# Substitutions in a minibinder against a DNA alkylation repair enzyme

Our target was a DNA alkylation repair enzyme: MPSNVRTPRALAVGVCQKWAESENRWLRRAAAVSLIVPAKKGEFLEEAFRIADILFEDTGDLVQKGYGWLLNEESRKQRDEVFAYVQTKKQSMPRAALRYAIELMPQEMRREAMRKDWK

The starting binder was: NPDIATEEEQEIFFELLDQLRRELADADSAGDSDEIVRLIKEWLKKAAKLPTEFKKHVRDFKYHFLFLAEKDEEAYDKVEKAVDDYLASN

Backbone model:
Amino acid sequence: MPSNVRTPRALAVGVCQKWAESENRWLRRAAAVSLIVPAKKGEFLEEAFRIADILFEDTGDLVQKGYGWLLNEESRKQRDEVFAYVQTKKQSMPRAALRYAIELMPQEMRREAMRKDWK
Amino acid sequence: NPDIATEEEQEIFFELLDQLRRELADADSAGDSDEIVRLIKEWLKKAAKLPTEFKKHVRDFKYHFLFLAEKDEEAYDKVEKAVDDYLASN
Repeated sequence: MPSNVRTPRALAVGVCQKWAESENRWLRRAAAVSLIVPAKKGEFLEEAFRIADILFEDTGDLVQKGYGWLLNEESRKQRDEVFAYVQTKKQSMPRAALRYAIELMPQEMRREAMRKDWK
Repeated sequence: NPDIATEEEQEIFFELLDQLRRELADADSAGDSDEIVRLIKEWLKKAAKLPTEFKKHVRDFKYHFLFLAEKDEEAYDKVEKAVDDYLASN
């Protein structure tokens, strides 16, 4: 194949960004959870953070648990990177998403992530 | 209009898709390209019973299915054909 042919990876990411901006909450959730399979293998780390950033202000439980699930799966192989991301966001991250994202981490990391720094 | 999805049909479609994602994760972890193809084909049969409004989403989602099969040319071709047949159906 020519070296500059777009891969399914690039096309899949572009679709996620389109869906993340949809008025349809199911498509906004799909923007996150469509990457679950590669995320479990530690792939799409930067794309996962970008999707979480786009969806960050969503107030719906459906969407919050969606990107929480994406971060959870990513943490299997990219634990320290996901932990660092959460630490920068924890003061404003919805608790449903935060709890999900850190669920697989050791207890000490979970306690640190849940701790509010303003105290 | 049978081409327009109801709220209930939207829930059904996306719930089926979430279920597929869980099954695909297991098949992918096992390195089982034949199972990936089988799961996608079975899901497309279920999607075909839902309003045609969902074809626009499956058209976009095609890239995610192809990505999972991209290291196995035979599986890739089978997934591509299955999705395209679904999109072409009435």

Every structure and every effect on binding described here was computed, not measured.

## F14L/D18T/D60A

With F14L/D18T/D60A, the complex was predicted to be far less stable than with the starting binder, our first template. Binder F14 had rested against target W26, L27 and A30, while D18 and D60 had formed salt bridges with target R29 and K18. The variant could not be placed reliably, so we could not tell which loss mattered.

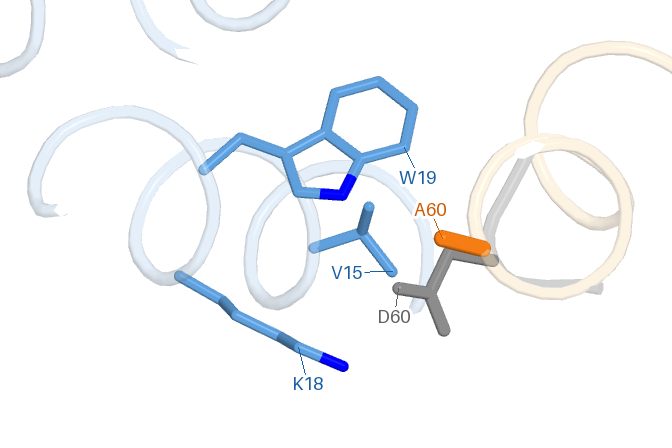
D60A laid onto the template's pose near target V15, K18 and W19, with the old side chain gray, the new one orange and target residues blue. The close-ups each come from a single predicted structure, whose polar contacts are dashed; some don't hold up in repeat predictions, and the text doesn't count them.

## D60K/H64N

Once D60K/H64N was made, the binder was expected to grip more loosely than the template. K60 stayed against target V15 and W19 but lost the aspartate's salt bridge and hydrogen bond. N64 only grazed the target, giving up histidine's hydrogen bond to the A12 backbone. The two effects could not be separated here.

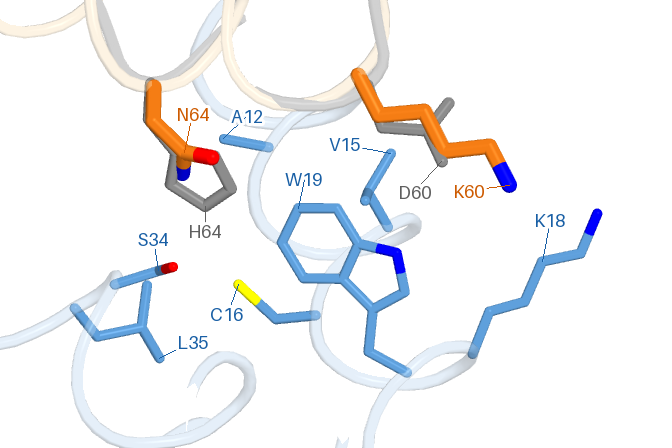
H64N and D60K beside target A12, V15, K18, W19 and S34.

## E11L/A25K/Y76I

The E11L/A25K/Y76I variant was predicted to bind worse. Yet L11 still met target W26, K25 gained a salt bridge with target E73, and Y76 had hardly been in contact. K25 also approached target R76, so repulsion may have contributed, but the contacts gave no clear answer.

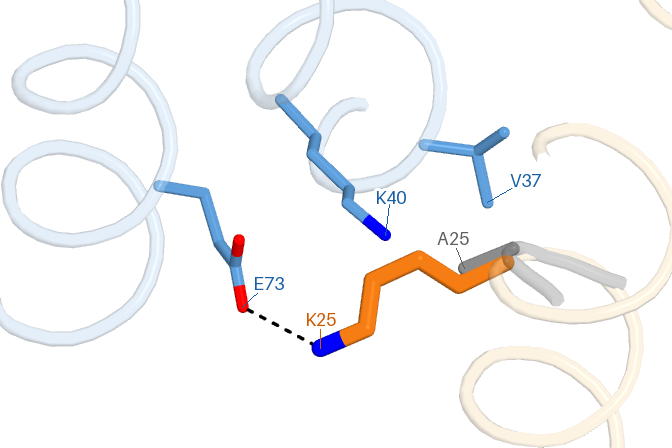
A25K near target V37, K40 and E73.

## L68I

With L68I, the modelled complex was more stable, and this variant became the template. Both side chains lay against target V37. Binder A25 now joined them there, although binder K71 came near the like-charged target K41. Isoleucine branches closer to the backbone, which perhaps gave a snugger fit around that valine.

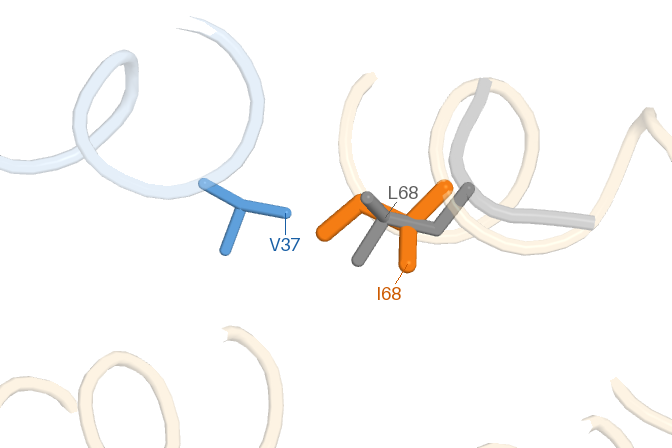
L68I beside target V37.

## R21V/D60K

After R21V/D60K, the predicted grip was far tighter, and both substitutions were carried forward. In helix 1, R21 had touched target V33, S34 and I36, hydrogen bonding to the serine. V21 instead met V33, I36 and W69, a hydrophobic patch that plausibly suited a compact, uncharged side chain. K60 again gave up the aspartate's polar contacts, while binder F14 and F61 gained packing.

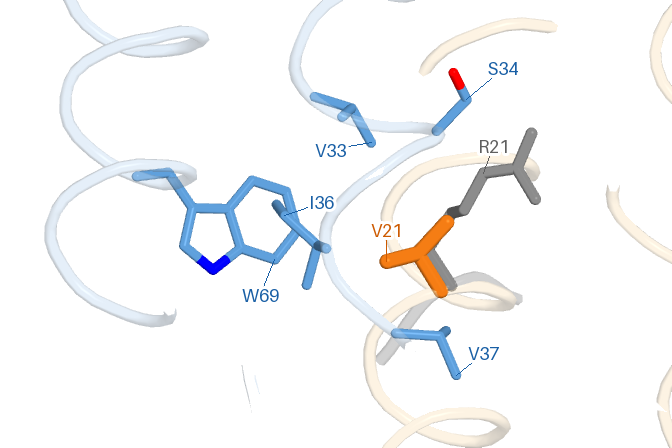
R21V among target V33, S34, I36, V37 and W69.

## Y63E

The Y63E variant bound worse in the prediction. This helix 3 tyrosine had covered target L11, A12 and V15, and glutamate reached only the first two. A carboxylate was probably a poor replacement for a broad ring on such a nonpolar surface.

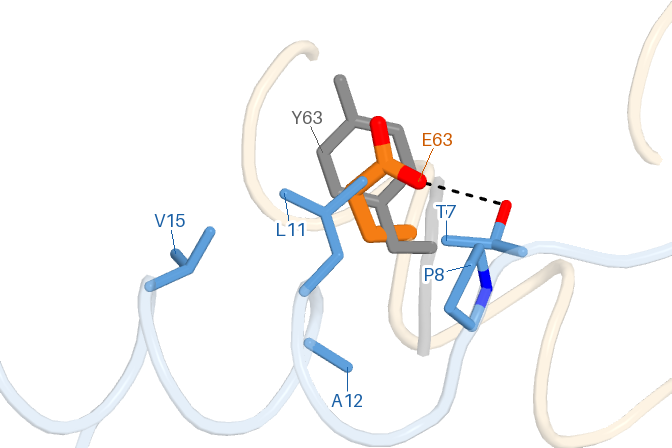
Y63E near target P8, L11, A12 and V15.

## F14M

When the binder acquired F14M, the computed complex became less stable. Methionine kept contact with target W26 but traded L27 and A30 for R29 and L62. Because this substitution came alone, it suggested that hydrophobicity was not enough here, and that the site preferred a flat aromatic ring.

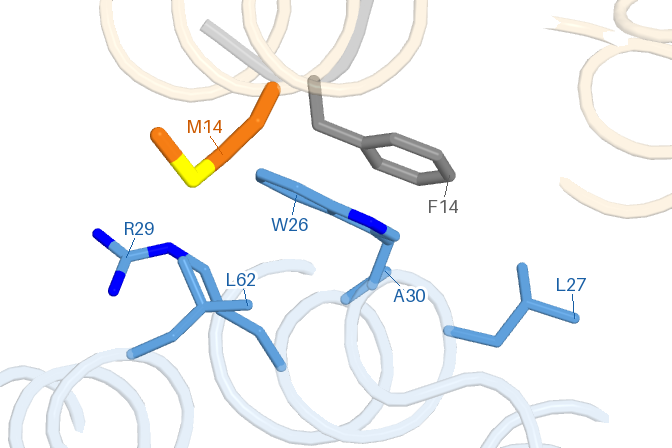
F14M among target W26, L27, R29, A30 and L62.

## F14L/D18A

Once F14L/D18A was made, the expected grip was far looser, and no dependable binding arrangement emerged. The pair removed the ring at 14 along with the aspartate that had paired with target R29 and touched W69. Both heavy losses so far had altered these two positions, pointing to this stretch of helix 1 as an anchor.

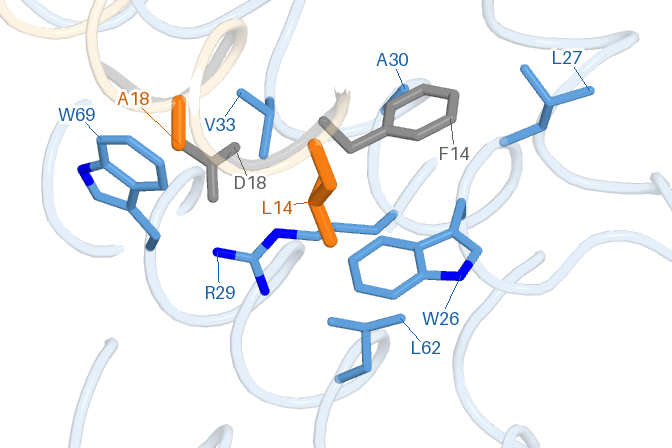
F14L and D18A laid onto the template's pose near target W26, L27, R29, A30 and W69.

## A47V/F61L/F67V

The A47V/F61L/F67V variant was predicted to bind better and became the template. Position 47, in helix 2, made no lasting target contact. L61 kept target W19 but left S34, and V67 kept target P8 and R9 but left P38 and F44. Meanwhile, binder E70 gained a salt bridge with target R9, and binder Y63 reached P8. Smaller side chains may have let helix 3 settle differently, though no single substitution could take the credit.

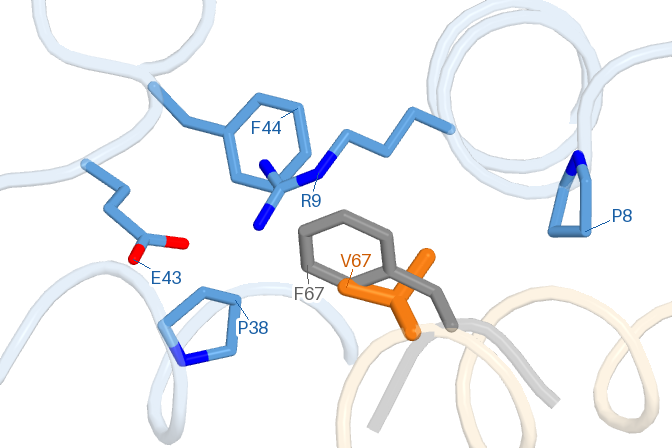
F67V near target P8, R9, P38 and F44.

## F14D/H57L/K60M

With F14D/H57L/K60M, the complex was predicted to be far less stable. L57 and M60 kept their predecessors' packing partners. D14 formed a salt bridge with target R29 but lost L27 and A30. That made the missing ring the likeliest cause, with the new charge pair apparently unable to compensate.

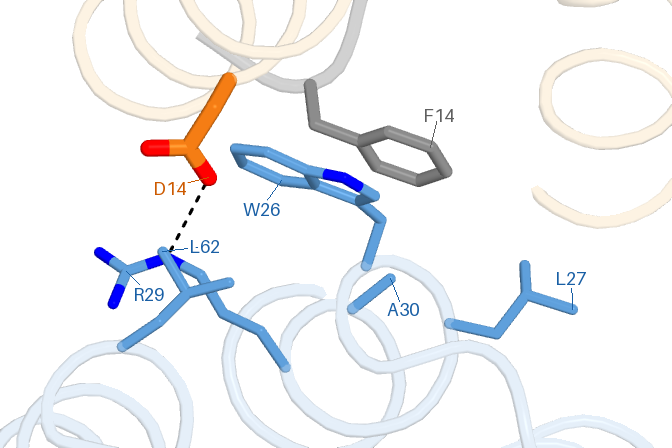
F14D among target W26, L27, R29 and A30.

## F14W/D28Y

After F14W/D28Y, the modelled binder gripped about as tightly, so the template stayed. Tryptophan retained target W26, L27 and A30, consistent with an aromatic preference. Y28 exchanged a salt bridge to target K41 for a hydrogen bond to E43 and contact with P38. Gains and losses may have cancelled.

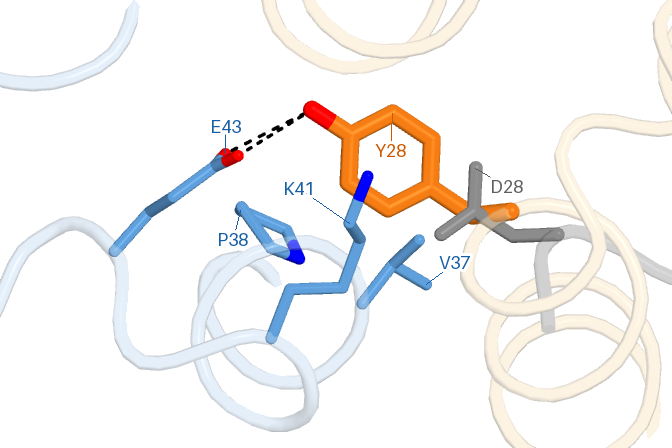
D28Y beside target V37, P38, K41 and E43.

## H64I/V67Q

The H64I/V67Q variant was predicted to bind about as well and was not kept. I64 still touched target A12 and S34 without histidine's hydrogen bonds, while Q67 added target F44. Those bonds seemed dispensable, at least in this pairing.

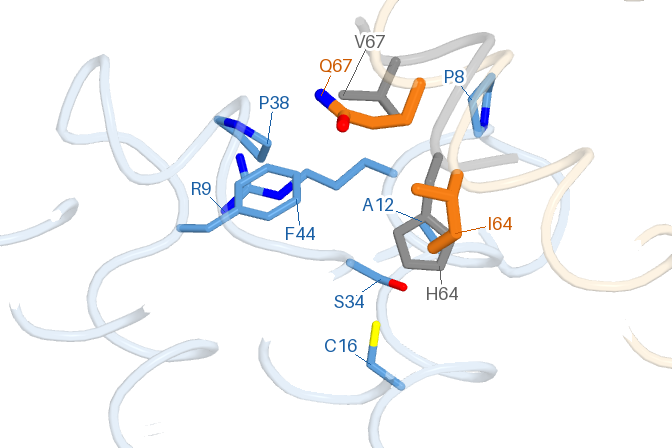
H64I and V67Q near target P8, R9, A12, S34 and F44.

## R22L

With R22L, the computed complex was about as stable as before, leaving the template unchanged. Arginine and leucine both leaned on target W69, so this contact probably relied on the side chain's carbon atoms more than its charge.

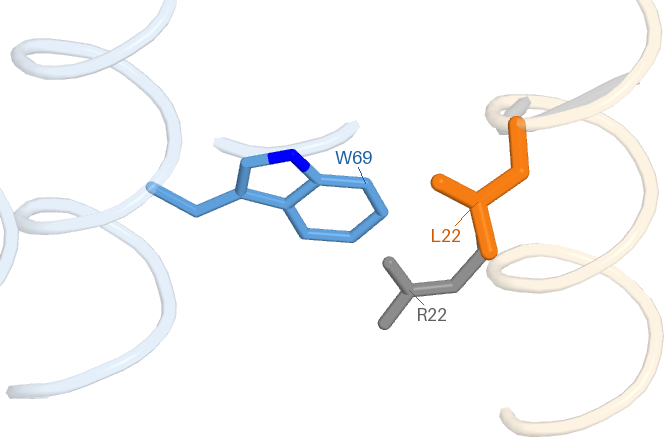
R22L beside target W69.

## A25L/L61V/I68R

Once A25L/L61V/I68R was made, the predicted grip loosened. L25 gained packing against target I36, V37 and K40, but V61 scarcely reached target W19. R68 paired with target E43 while sitting close to the positive R9 and K41. Either the shortened side chain or the repulsion could have outweighed the gains.

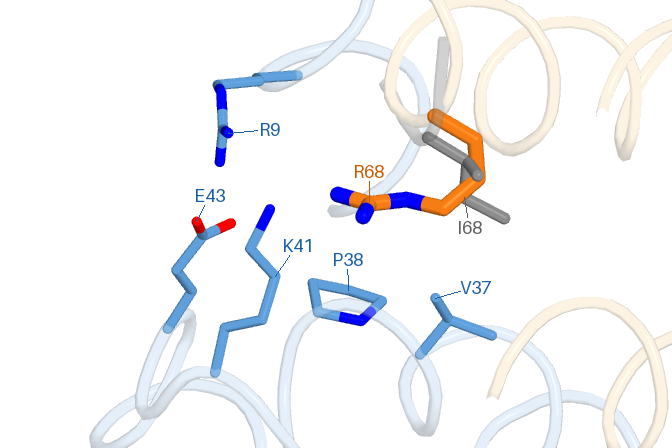
I68R among target R9, V37, P38, K41 and E43.

## K60D

The K60D variant bound about as well in the prediction, and the template kept lysine. Aspartate restored the salt bridge to target K18 and the hydrogen bond to W19, without evident benefit. This suggested that R21V had driven the large gain of R21V/D60K, although the template had changed since then.

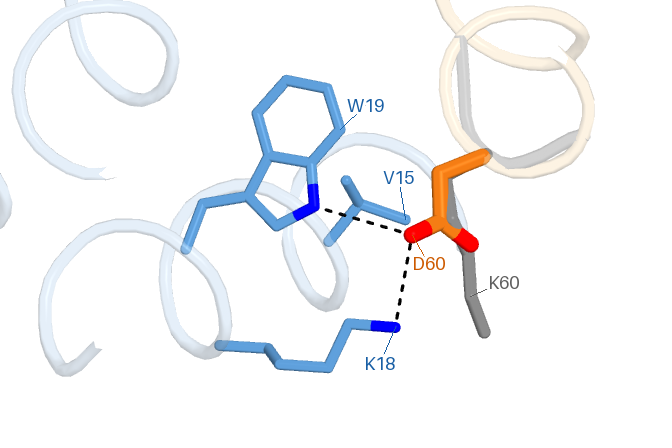
K60D beside target V15, K18 and W19.

## P2N/H64S

With P2N/H64S, the complex was expected to be about as stable, and neither substitution was retained. Position 2 lay in a loop without steady target contact. S64 merely brushed target A12 and S34, again suggesting that histidine was not essential. Its lost contacts therefore did not readily explain the earlier D60K/H64N result.

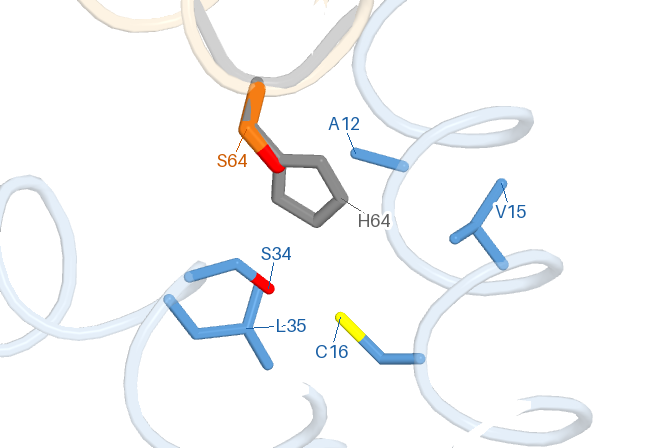
H64S near target A12, V15, C16 and S34.

## V21L/L66P

After V21L/L66P, the predicted grip was far looser. L21 touched target S34 in place of W69, and P66 lost the leucine's contact with target P8. Binder Y63 and H64 also lost contacts. Proline lacks the backbone hydrogen that a helix needs, so it may have distorted helix 3, though V21L could have shared the blame.

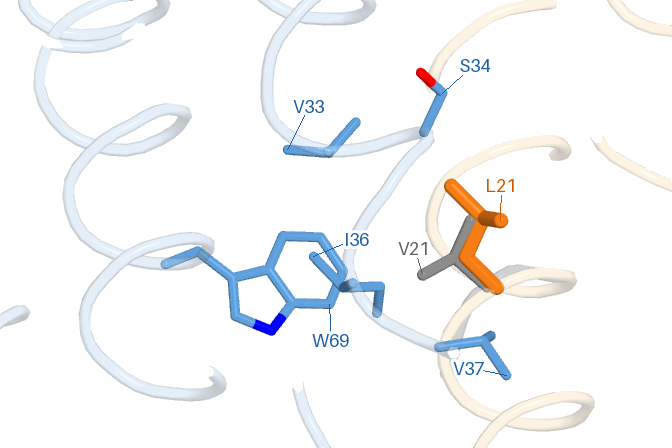
V21L among target V33, S34, I36, V37 and W69.

## The final design and what this target wanted

The best design was R21V/A47V/D60K/F61L/F67V/L68I, predicted to bind far better than the start.

Its sequence was: NPDIATEEEQEIFFELLDQLVRELADADSAGDSDEIVRLIKEWLKKVAKLPTEFKKHVRKLKYHFLVIAEKDEEAYDKVEKAVDDYLASN

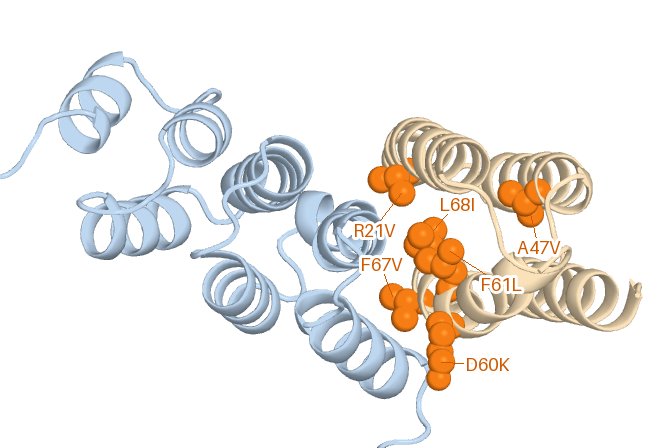
The final complex, with the target pale blue, the binder pale orange and side chains that differ from the start as orange spheres.

So, what did the predictions favor? Binder helices 1 and 3 carried the interface. On helix 1, they favored an aromatic ring at 14 against target W26, L27 and A30, and a compact valine at 21 against target V33, I36 and W69. Aspartate at 18, facing target R29, looked worth keeping, though it was never changed alone.

On helix 3, they favored tyrosine at 63 over the target's nonpolar surface and isoleucine at 68 against target V37. Leucine at 61 and valine at 67 did well as part of a group. Binder positions 22, 28, 60 and 64 accepted quite different side chains in at least some variants.

The predictions argued against nonaromatic residues at 14 and glutamate at 63. More tentatively, because they came with other substitutions, the ones to avoid also included valine at 61, proline within helix 3, and positive charges at 25 or 68 beside the target's own.